Designing a minibinder against an insect acylphosphatase

The target was an acylphosphatase from Hexapoda, with this sequence: MSSSSSSEEGLVRVDFKVFGRVQGVFFRKFTQKEGRTLGLRGYCRNTSEGTVAGVLEGPIAKVEQMKGWLQTVGSPQSRIDRAEFSLATPIPDYSFKGLFGIERTL

The starting design was a helical minibinder of 79 residues: MKDYNEEEMDERLDEIEDMIVDGKASIEDLLEYSYIGTRLIKEQGEYSVENDLKSVMRYLYRKGVEEVKEMAKEVEIEL

A model of the two together, with the target as the first chain:
Amino acid sequence: MSSSSSSEEGLVRVDFKVFGRVQGVFFRKFTQKEGRTLGLRGYCRNTSEGTVAGVLEGPIAKVEQMKGWLQTVGSPQSRIDRAEFSLATPIPDYSFKGLFGIERTL
Amino acid sequence: MKDYNEEEMDERLDEIEDMIVDGKASIEDLLEYSYIGTRLIKEQGEYSVENDLKSVMRYLYRKGVEEVKEMAKEVEIEL
């Protein structure tokens, strides 16, 4: 019985950075929309290096879905060259109190 | 154009961005976006909006909405 999957997953945190043509194409807004649809918390921001970076927090299955979206889908006008992710780290509770957001600092 | 405080600017910008990604933003909405984005850069130093702003301003300029020309100059965006 220890091998059976559980329907309840703990929360994980993943840091991400997306490379490519991802600024000037509303990538952050589409990321926010997708993250909120998946029930994730966290944020994304533009960096001075031309990437989009941020944090995903939520159930591991939803975080994995979001990682896939960030690697292969993105905003309609984007070109995703690659995405980098930290290892998923278990967290006891969300670090963010609100819905998935956009950080407007560089 | 409304005279927004900082919180109202952020909120209205988010609303217009929702309309943009849903394909529902009008030319008037995009002009308002350009105005708010210009103010965020000039008044708050929020340069993270610059690349999306540039894309909107260029679209408007190509559509003949020349009002964006002065705004672009204020934030050193080349159209």
């Amino acid at each position: 019985m220890s091998s059976s999957s559980s329907s309840e997953e703990g929360l994980v945190r993943v840091d991400f950075k997306v490379f490519g043509r991802v600024q000037g194409v509303f990538f952050r807004k589409f990321t926010q929309k997708e993250g909120r649809t998946l029930g994730l918390r966290g944020y994304c921001r533009n960096t001075s290096e031309g990437t989009v970076a941020g944090v995903l927090e939520g159930p591991i299955a939803k975080v994995e879905q979001m990682k896939g979206w960030l690697q292969t889908v993105g905003s309609p006008q984007s070109r995703i060259d690659r995405a980098e992710f930290s290892l998923a780290t278990p967290i006891p509770d969300y670090s963010f109190k609100g819905l998935f957001g956009i950080e407007r600092t560089l | 154009m409304k005279d927004y405080n900082e919180e109202e600017m952020d909120e209205r910008l988010d609303e217009i961005e929702d309309m943009i990604v849903d394909g529902k933003a009008s030319i008037e909405d995009l002009l308002e976006y350009s105005y708010i984005g210009t103010r965020l850069i000039k008044e708050q130093g929020e340069y993270s909006v610059e690349n999306d702003l540039k894309s909107v301003m260029r679209y408007l300029y190509r559509k003949g909405v020349e009002e964006v020309k002065e705004m672009a100059k204020e934030v050193e965006i080349e159209l």

The site on the target comprised a loop from Gln23 to Phe26, a helical stretch carrying Arg28, Lys29, Phe30, Gln32 and Lys33, the strand residue Asn46, and the tail from Ile102 to Leu106. The binder met it mainly with its first and third helices and the loop leading into the third.

Every structure and outcome here was computed, and none was measured at the bench. In each round, a single replacement was made in the template, the best design so far, and judged against it.

Round one tried D52Y, in the binder's third helix, and predicted affinity fell sharply. Asp52 had rested against the target's Gly24 and Phe26, hydrogen-bonded to the backbone from Gly24 through Phe26, and formed a salt bridge with Arg28. With tyrosine, no reliable binding arrangement emerged. A compact carboxylate suits a loop lined with backbone NH groups, and a bulky neutral ring was probably a poor substitute.

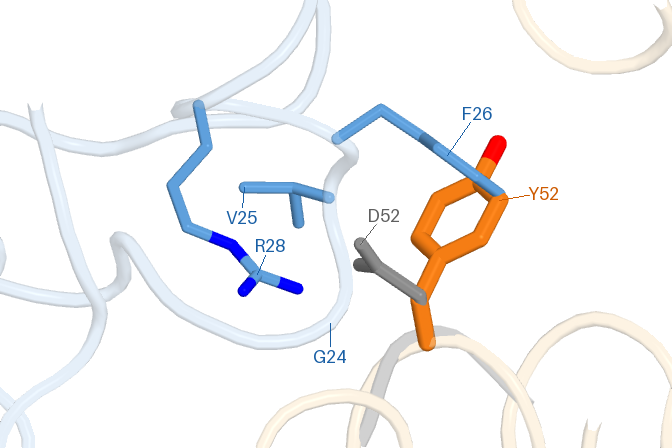
D52Y is laid onto the template's pose, with the old side chain in gray, the new one in orange, and the target's Gly24, Val25, Phe26 and Arg28 in blue. Here and below, any dashes link polar atoms that lie close in one sampled model; the text follows the consensus of the predictions, so the two can differ.

Round two put a small residue in the same place, D52A, and this also ranked far worse. Again the binder could not be placed with confidence. Alanine could hardly have crowded the loop, so the likely common cause was the missing carboxylate, with its hydrogen bonds and its pairing with the target's Arg28.

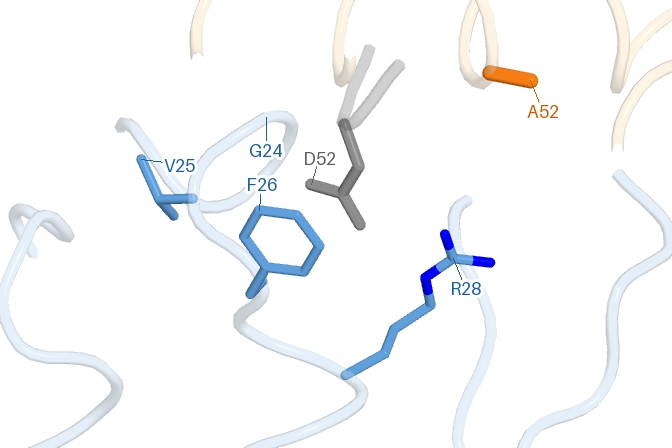
D52A is overlaid on the template's pose beside the target's Gly24, Val25, Phe26 and Arg28.

In round three, D18G in the first helix was predicted to bind much more weakly. Asp18 had lain against the target's Lys29 and made a salt bridge with it, whereas glycine only grazed that lysine. Glycine also tends to loosen helices, so both the lost charge and a floppier backbone may have contributed.

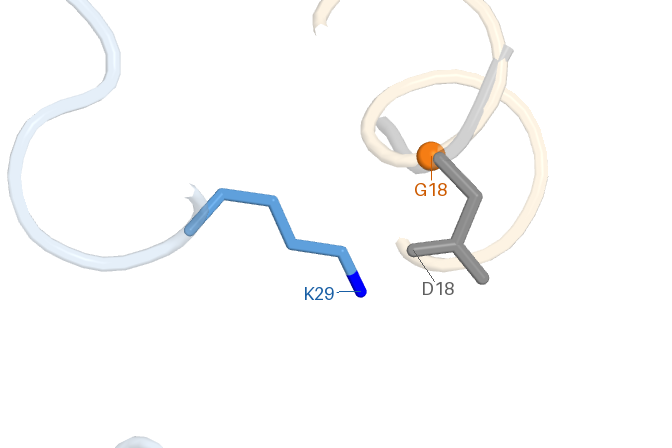
D18G is shown with the target's Lys29.

Round four moved one residue back with E17Y, and the design ranked far worse. The binder's Glu17 had laid its side chain against the target's Phe26 and Lys29 while forming a salt bridge with Arg104. The tyrosine variant had no dependable docked structure, which suggested that a ring could not stand in for a flexible acid here.

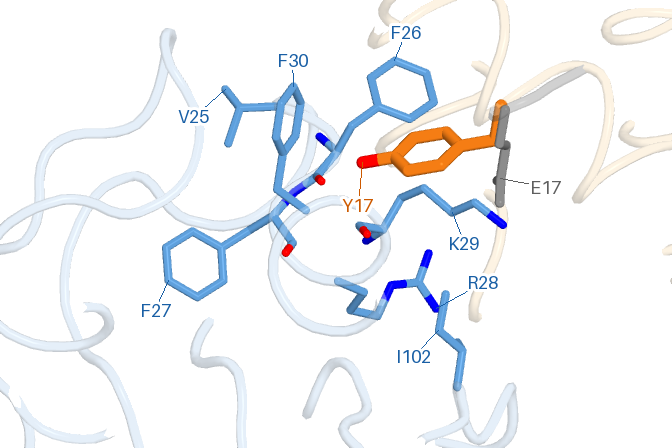
E17Y is superimposed on the template's pose among target residues including Phe26, Lys29 and Ile102.

Round five tested E17R, and predicted affinity again dropped steeply. The binding geometry was left uncertain. Arginine kept a long, flexible chain, but it brought positive charge to a spot flanked by the target's Lys29 and Arg104, plausibly trading attraction for repulsion.

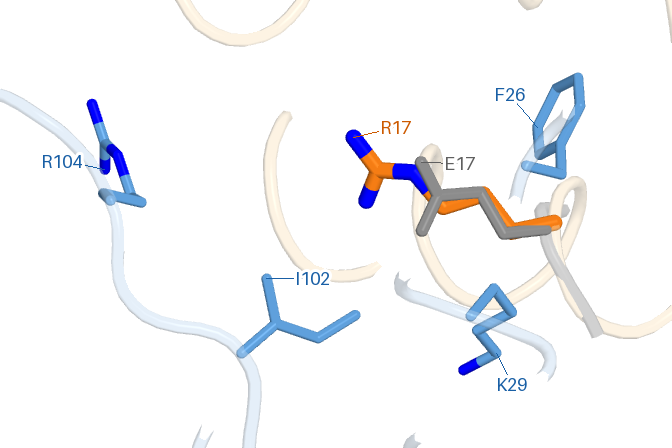
E17R appears with the target's Phe26, Lys29, Ile102 and Arg104.

In round six, E46R, in the loop before the binder's third helix, was predicted to diminish binding. Glu46 had leaned on the target's Arg104, while arginine only brushed Arg104 and Leu106. The binder's Asp52 also lost its close fit against Gly24. Like charges probably kept the two arginines apart, although the penalty was milder than for the same reversal at position 17.

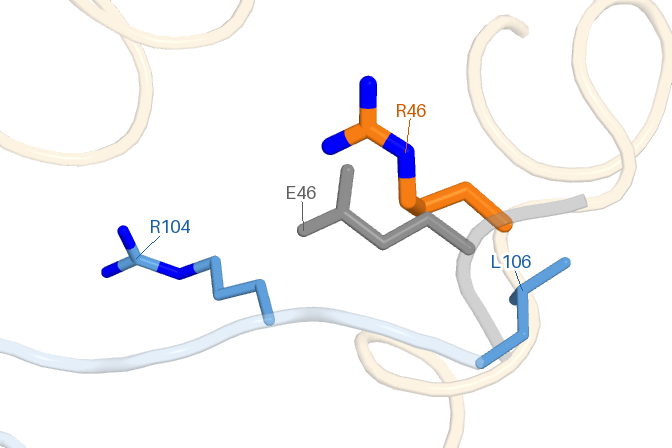
E46R is shown beside the target's Arg104 and Leu106.

Round seven tried D22Y in the first helix, and it ranked worse. Asp22 had formed a salt bridge with the target's Lys33. Tyrosine still lay against that lysine, but contact without an opposite charge apparently did not make up the difference.

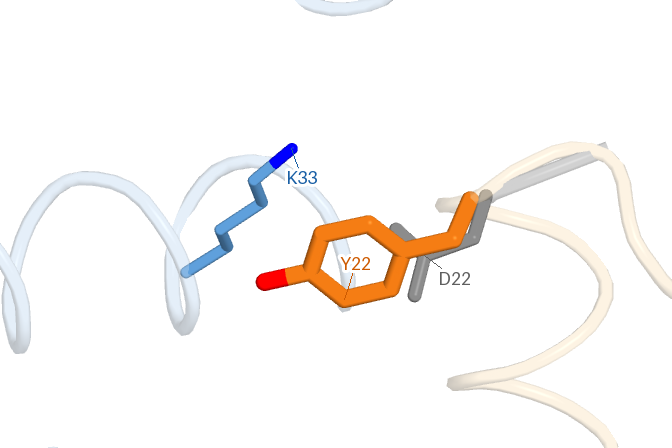
D22Y is shown with the target's Lys33.

Round eight changed its neighbor with V21I, and predicted affinity rose. The binder's Val21 had nestled against the target's Lys29 and Phe30. Isoleucine, one carbon larger, kept those contacts and reached Lys33 as well. It likely covered more of the nonpolar surface offered by the ring and the lysine stems, without sacrificing any charge. This design became the template.

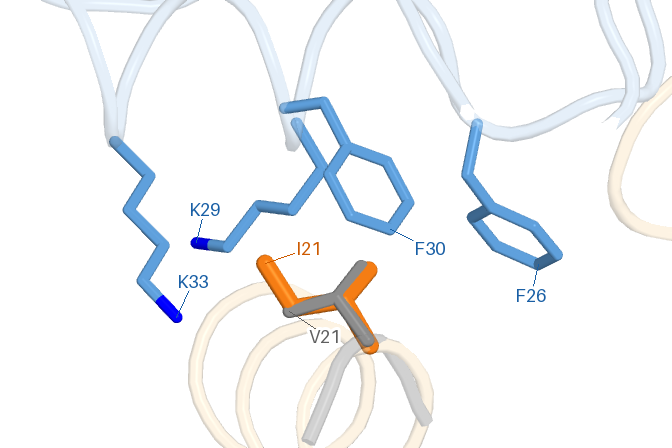
V21I is shown among the target's Phe26, Lys29, Phe30 and Lys33.

Round nine repeated E17Y on the new template, and it was predicted to bind far more weakly. Where Glu17 had linked the target's Phe26, Lys29 and Arg104, tyrosine once more gave no trustworthy complex. Having isoleucine a helical turn away did not compensate.

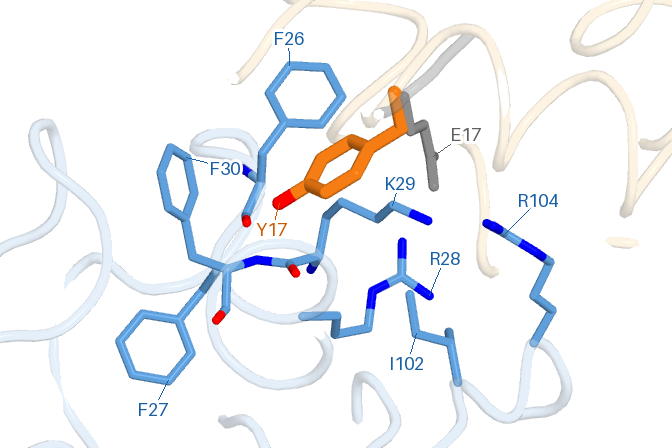
E17Y is laid onto the template's pose near target residues including Phe26, Lys29 and Arg104.

In round ten, N51L in the third helix brought a large fall in predicted affinity. Asn51 had both touched and hydrogen-bonded to the target's Gln23, and leucine kept only the touch. The binder's Asp52 also lost its hold on Gly24, and its Tyr33 parted from Phe26. New polar links, from the binder's Asp10, Asp14 and Ser48 to the target's Arg104, Gln32 and Arg28 respectively, did not offset this. The asparagine's amide may have helped seat the aspartate next to it.

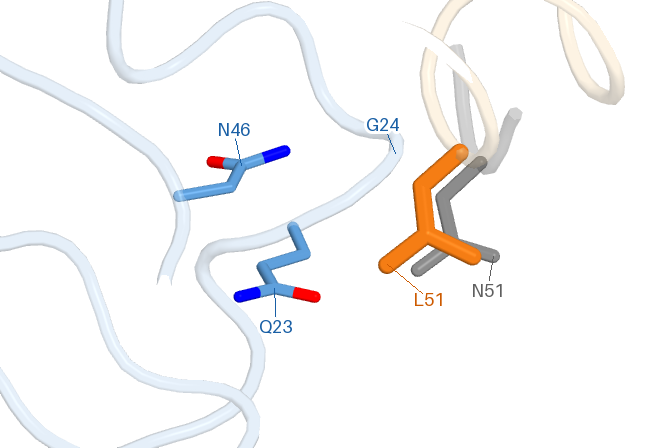
N51L appears with the target's Gln23, Gly24 and Asn46.

Round eleven tried E17L, which ranked far worse. Leucine might have mimicked the glutamate's nonpolar contact with the target's Phe26 and Lys29, yet no convincing complex was found. Aromatic, basic and aliphatic replacements had now fared alike, pointing to the negative charge facing Arg104 as what they all lacked.

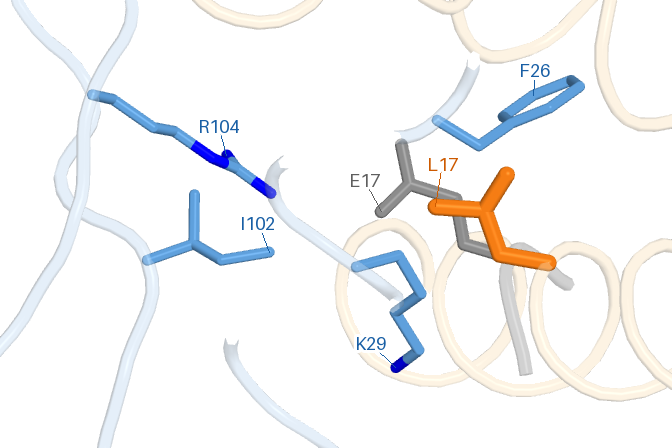
E17L is shown with the target's Phe26, Lys29, Ile102 and Arg104.

In round twelve, L40I in the binder's second helix was predicted to boost binding. Neither leucine nor isoleucine made lasting contact with the target, but the nearby binder loop shifted its grip. Glu46 gained contact with the target's Thr105 and a hydrogen bond to the backbone of Leu106. Ser48 added hydrogen bonding to Arg28 and gave up its bond to the backbone of Arg104. A change in the binder's internal packing may have repositioned that loop. Ile40 joined Ile21 in the template.

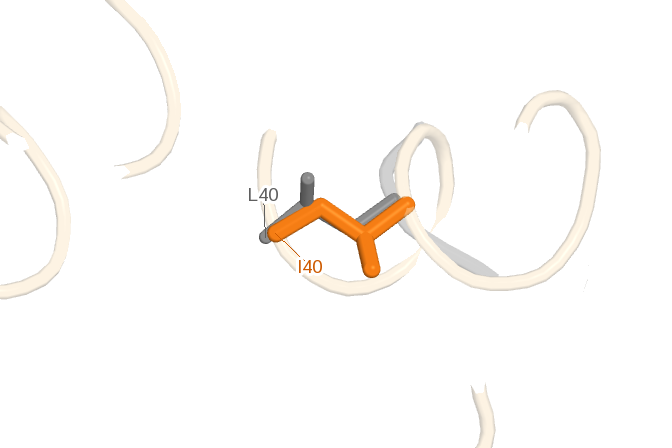
L40I is shown with no target residue close enough to draw.

Round thirteen tested E6A, early in the first helix, and predicted affinity fell. Position 6 had no persistent contact with the target before or after, though the binder's Ser48 slipped away from the target's Thr105. The contacts offered little explanation.

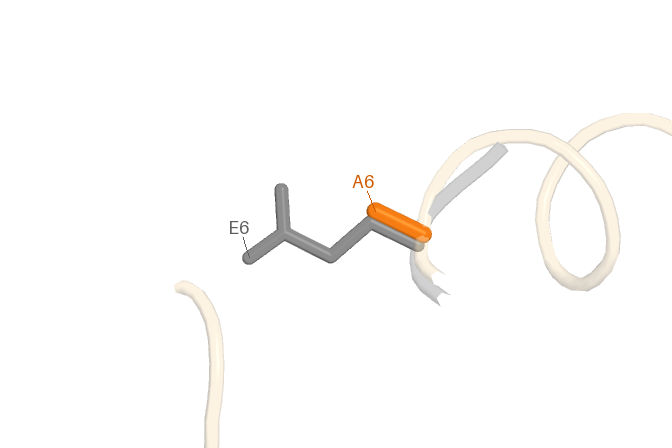
E6A is shown without target residues, as none lay nearby.

In round fourteen, I27E in the second helix was predicted to bind more weakly. This position also stayed clear of the target. The binder's Ser48 regained its hydrogen bond to the target's Arg104 backbone and lost touch with Thr105, but those small shifts did not clearly account for the result. Extra negative charge, at least here, was no help.

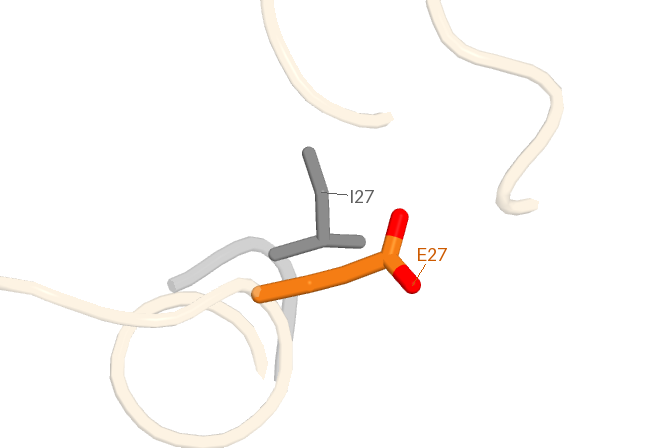
I27E is shown with no target residue in drawing range.

Round fifteen tried Y33N, also in the second helix, and it ranked far worse. The binder's Tyr33 had rested against the target's Phe26, and with asparagine the complex could no longer be modelled reliably. The small polar side chain presumably gave up cover for Phe26, support for the binder's own fold, or both.

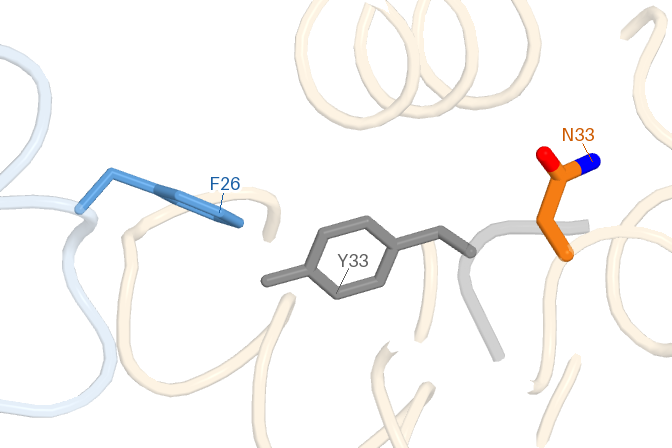
Y33N is overlaid on the template's pose beside the target's Phe26.

In round sixteen, S55T in the third helix was predicted to bind more tightly. Threonine kept the hydrogen bond that Ser55 had made to the backbone of the target's Gly24. Elsewhere, the binder's Asp10 came against Arg104 and its Asp14 hydrogen-bonded to Gln32, while its Val56 lost contact with Phe26. The added methyl group may have steadied the hydroxyl, but the contacts did not settle the cause, since similar gains had accompanied N51L. This replacement was kept.

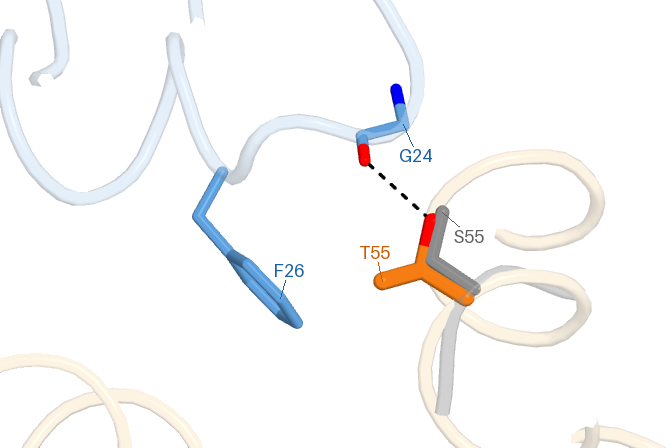
S55T is shown with the target's Gly24 and Phe26.

The best design overall carried V21I, L40I and S55T. It ranked far better than the starting design, and its interface was predicted with confidence. Its sequence was: MKDYNEEEMDERLDEIEDMIIDGKASIEDLLEYSYIGTRIIKEQGEYSVENDLKTVMRYLYRKGVEEVKEMAKEVEIEL

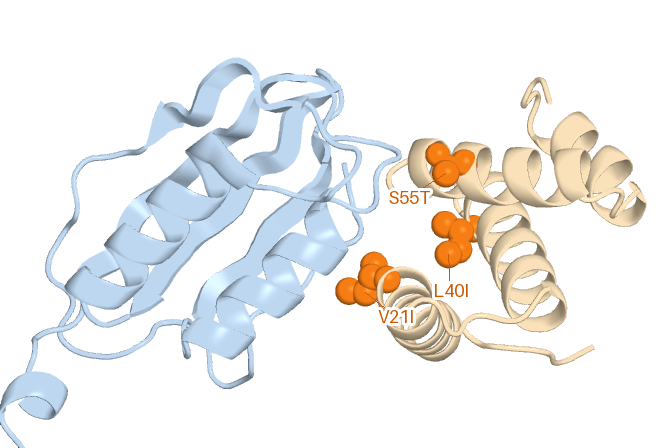
The whole final complex is shown with the target in pale blue, the binder in pale orange, and the side chains that differ from the start as orange spheres.

So what did this target want? The predictions favored acids placed precisely against its basic surface. On the binder, that meant Asp52 at the Gly24 to Phe26 backbone and Arg28, Glu17 and Glu46 by Arg104, Asp18 at Lys29, and Asp22 at Lys33. They also favored hydrogen-bonding side chains along the target's loop, with asparagine at binder position 51 for Gln23 and threonine at 55 for Gly24. The binder's Asp14, Ile20 and Ser48 were part of the interface too, but were never varied.

For nonpolar contact, the predictions preferred isoleucine at binder position 21, against the target's Lys29, Phe30 and Lys33. Behind the interface, they favored isoleucine at 40 and keeping Glu6 and Ile27. Tyr33 was also worth keeping, even though it was not among the final design's steady contacts. The changes to avoid were removing or reversing the interface acids, trading a hydrogen bond for a greasy contact, and shrinking that tyrosine to a small polar residue. Every predicted gain came from a conservative replacement that preserved the side chain's chemistry and adjusted its shape.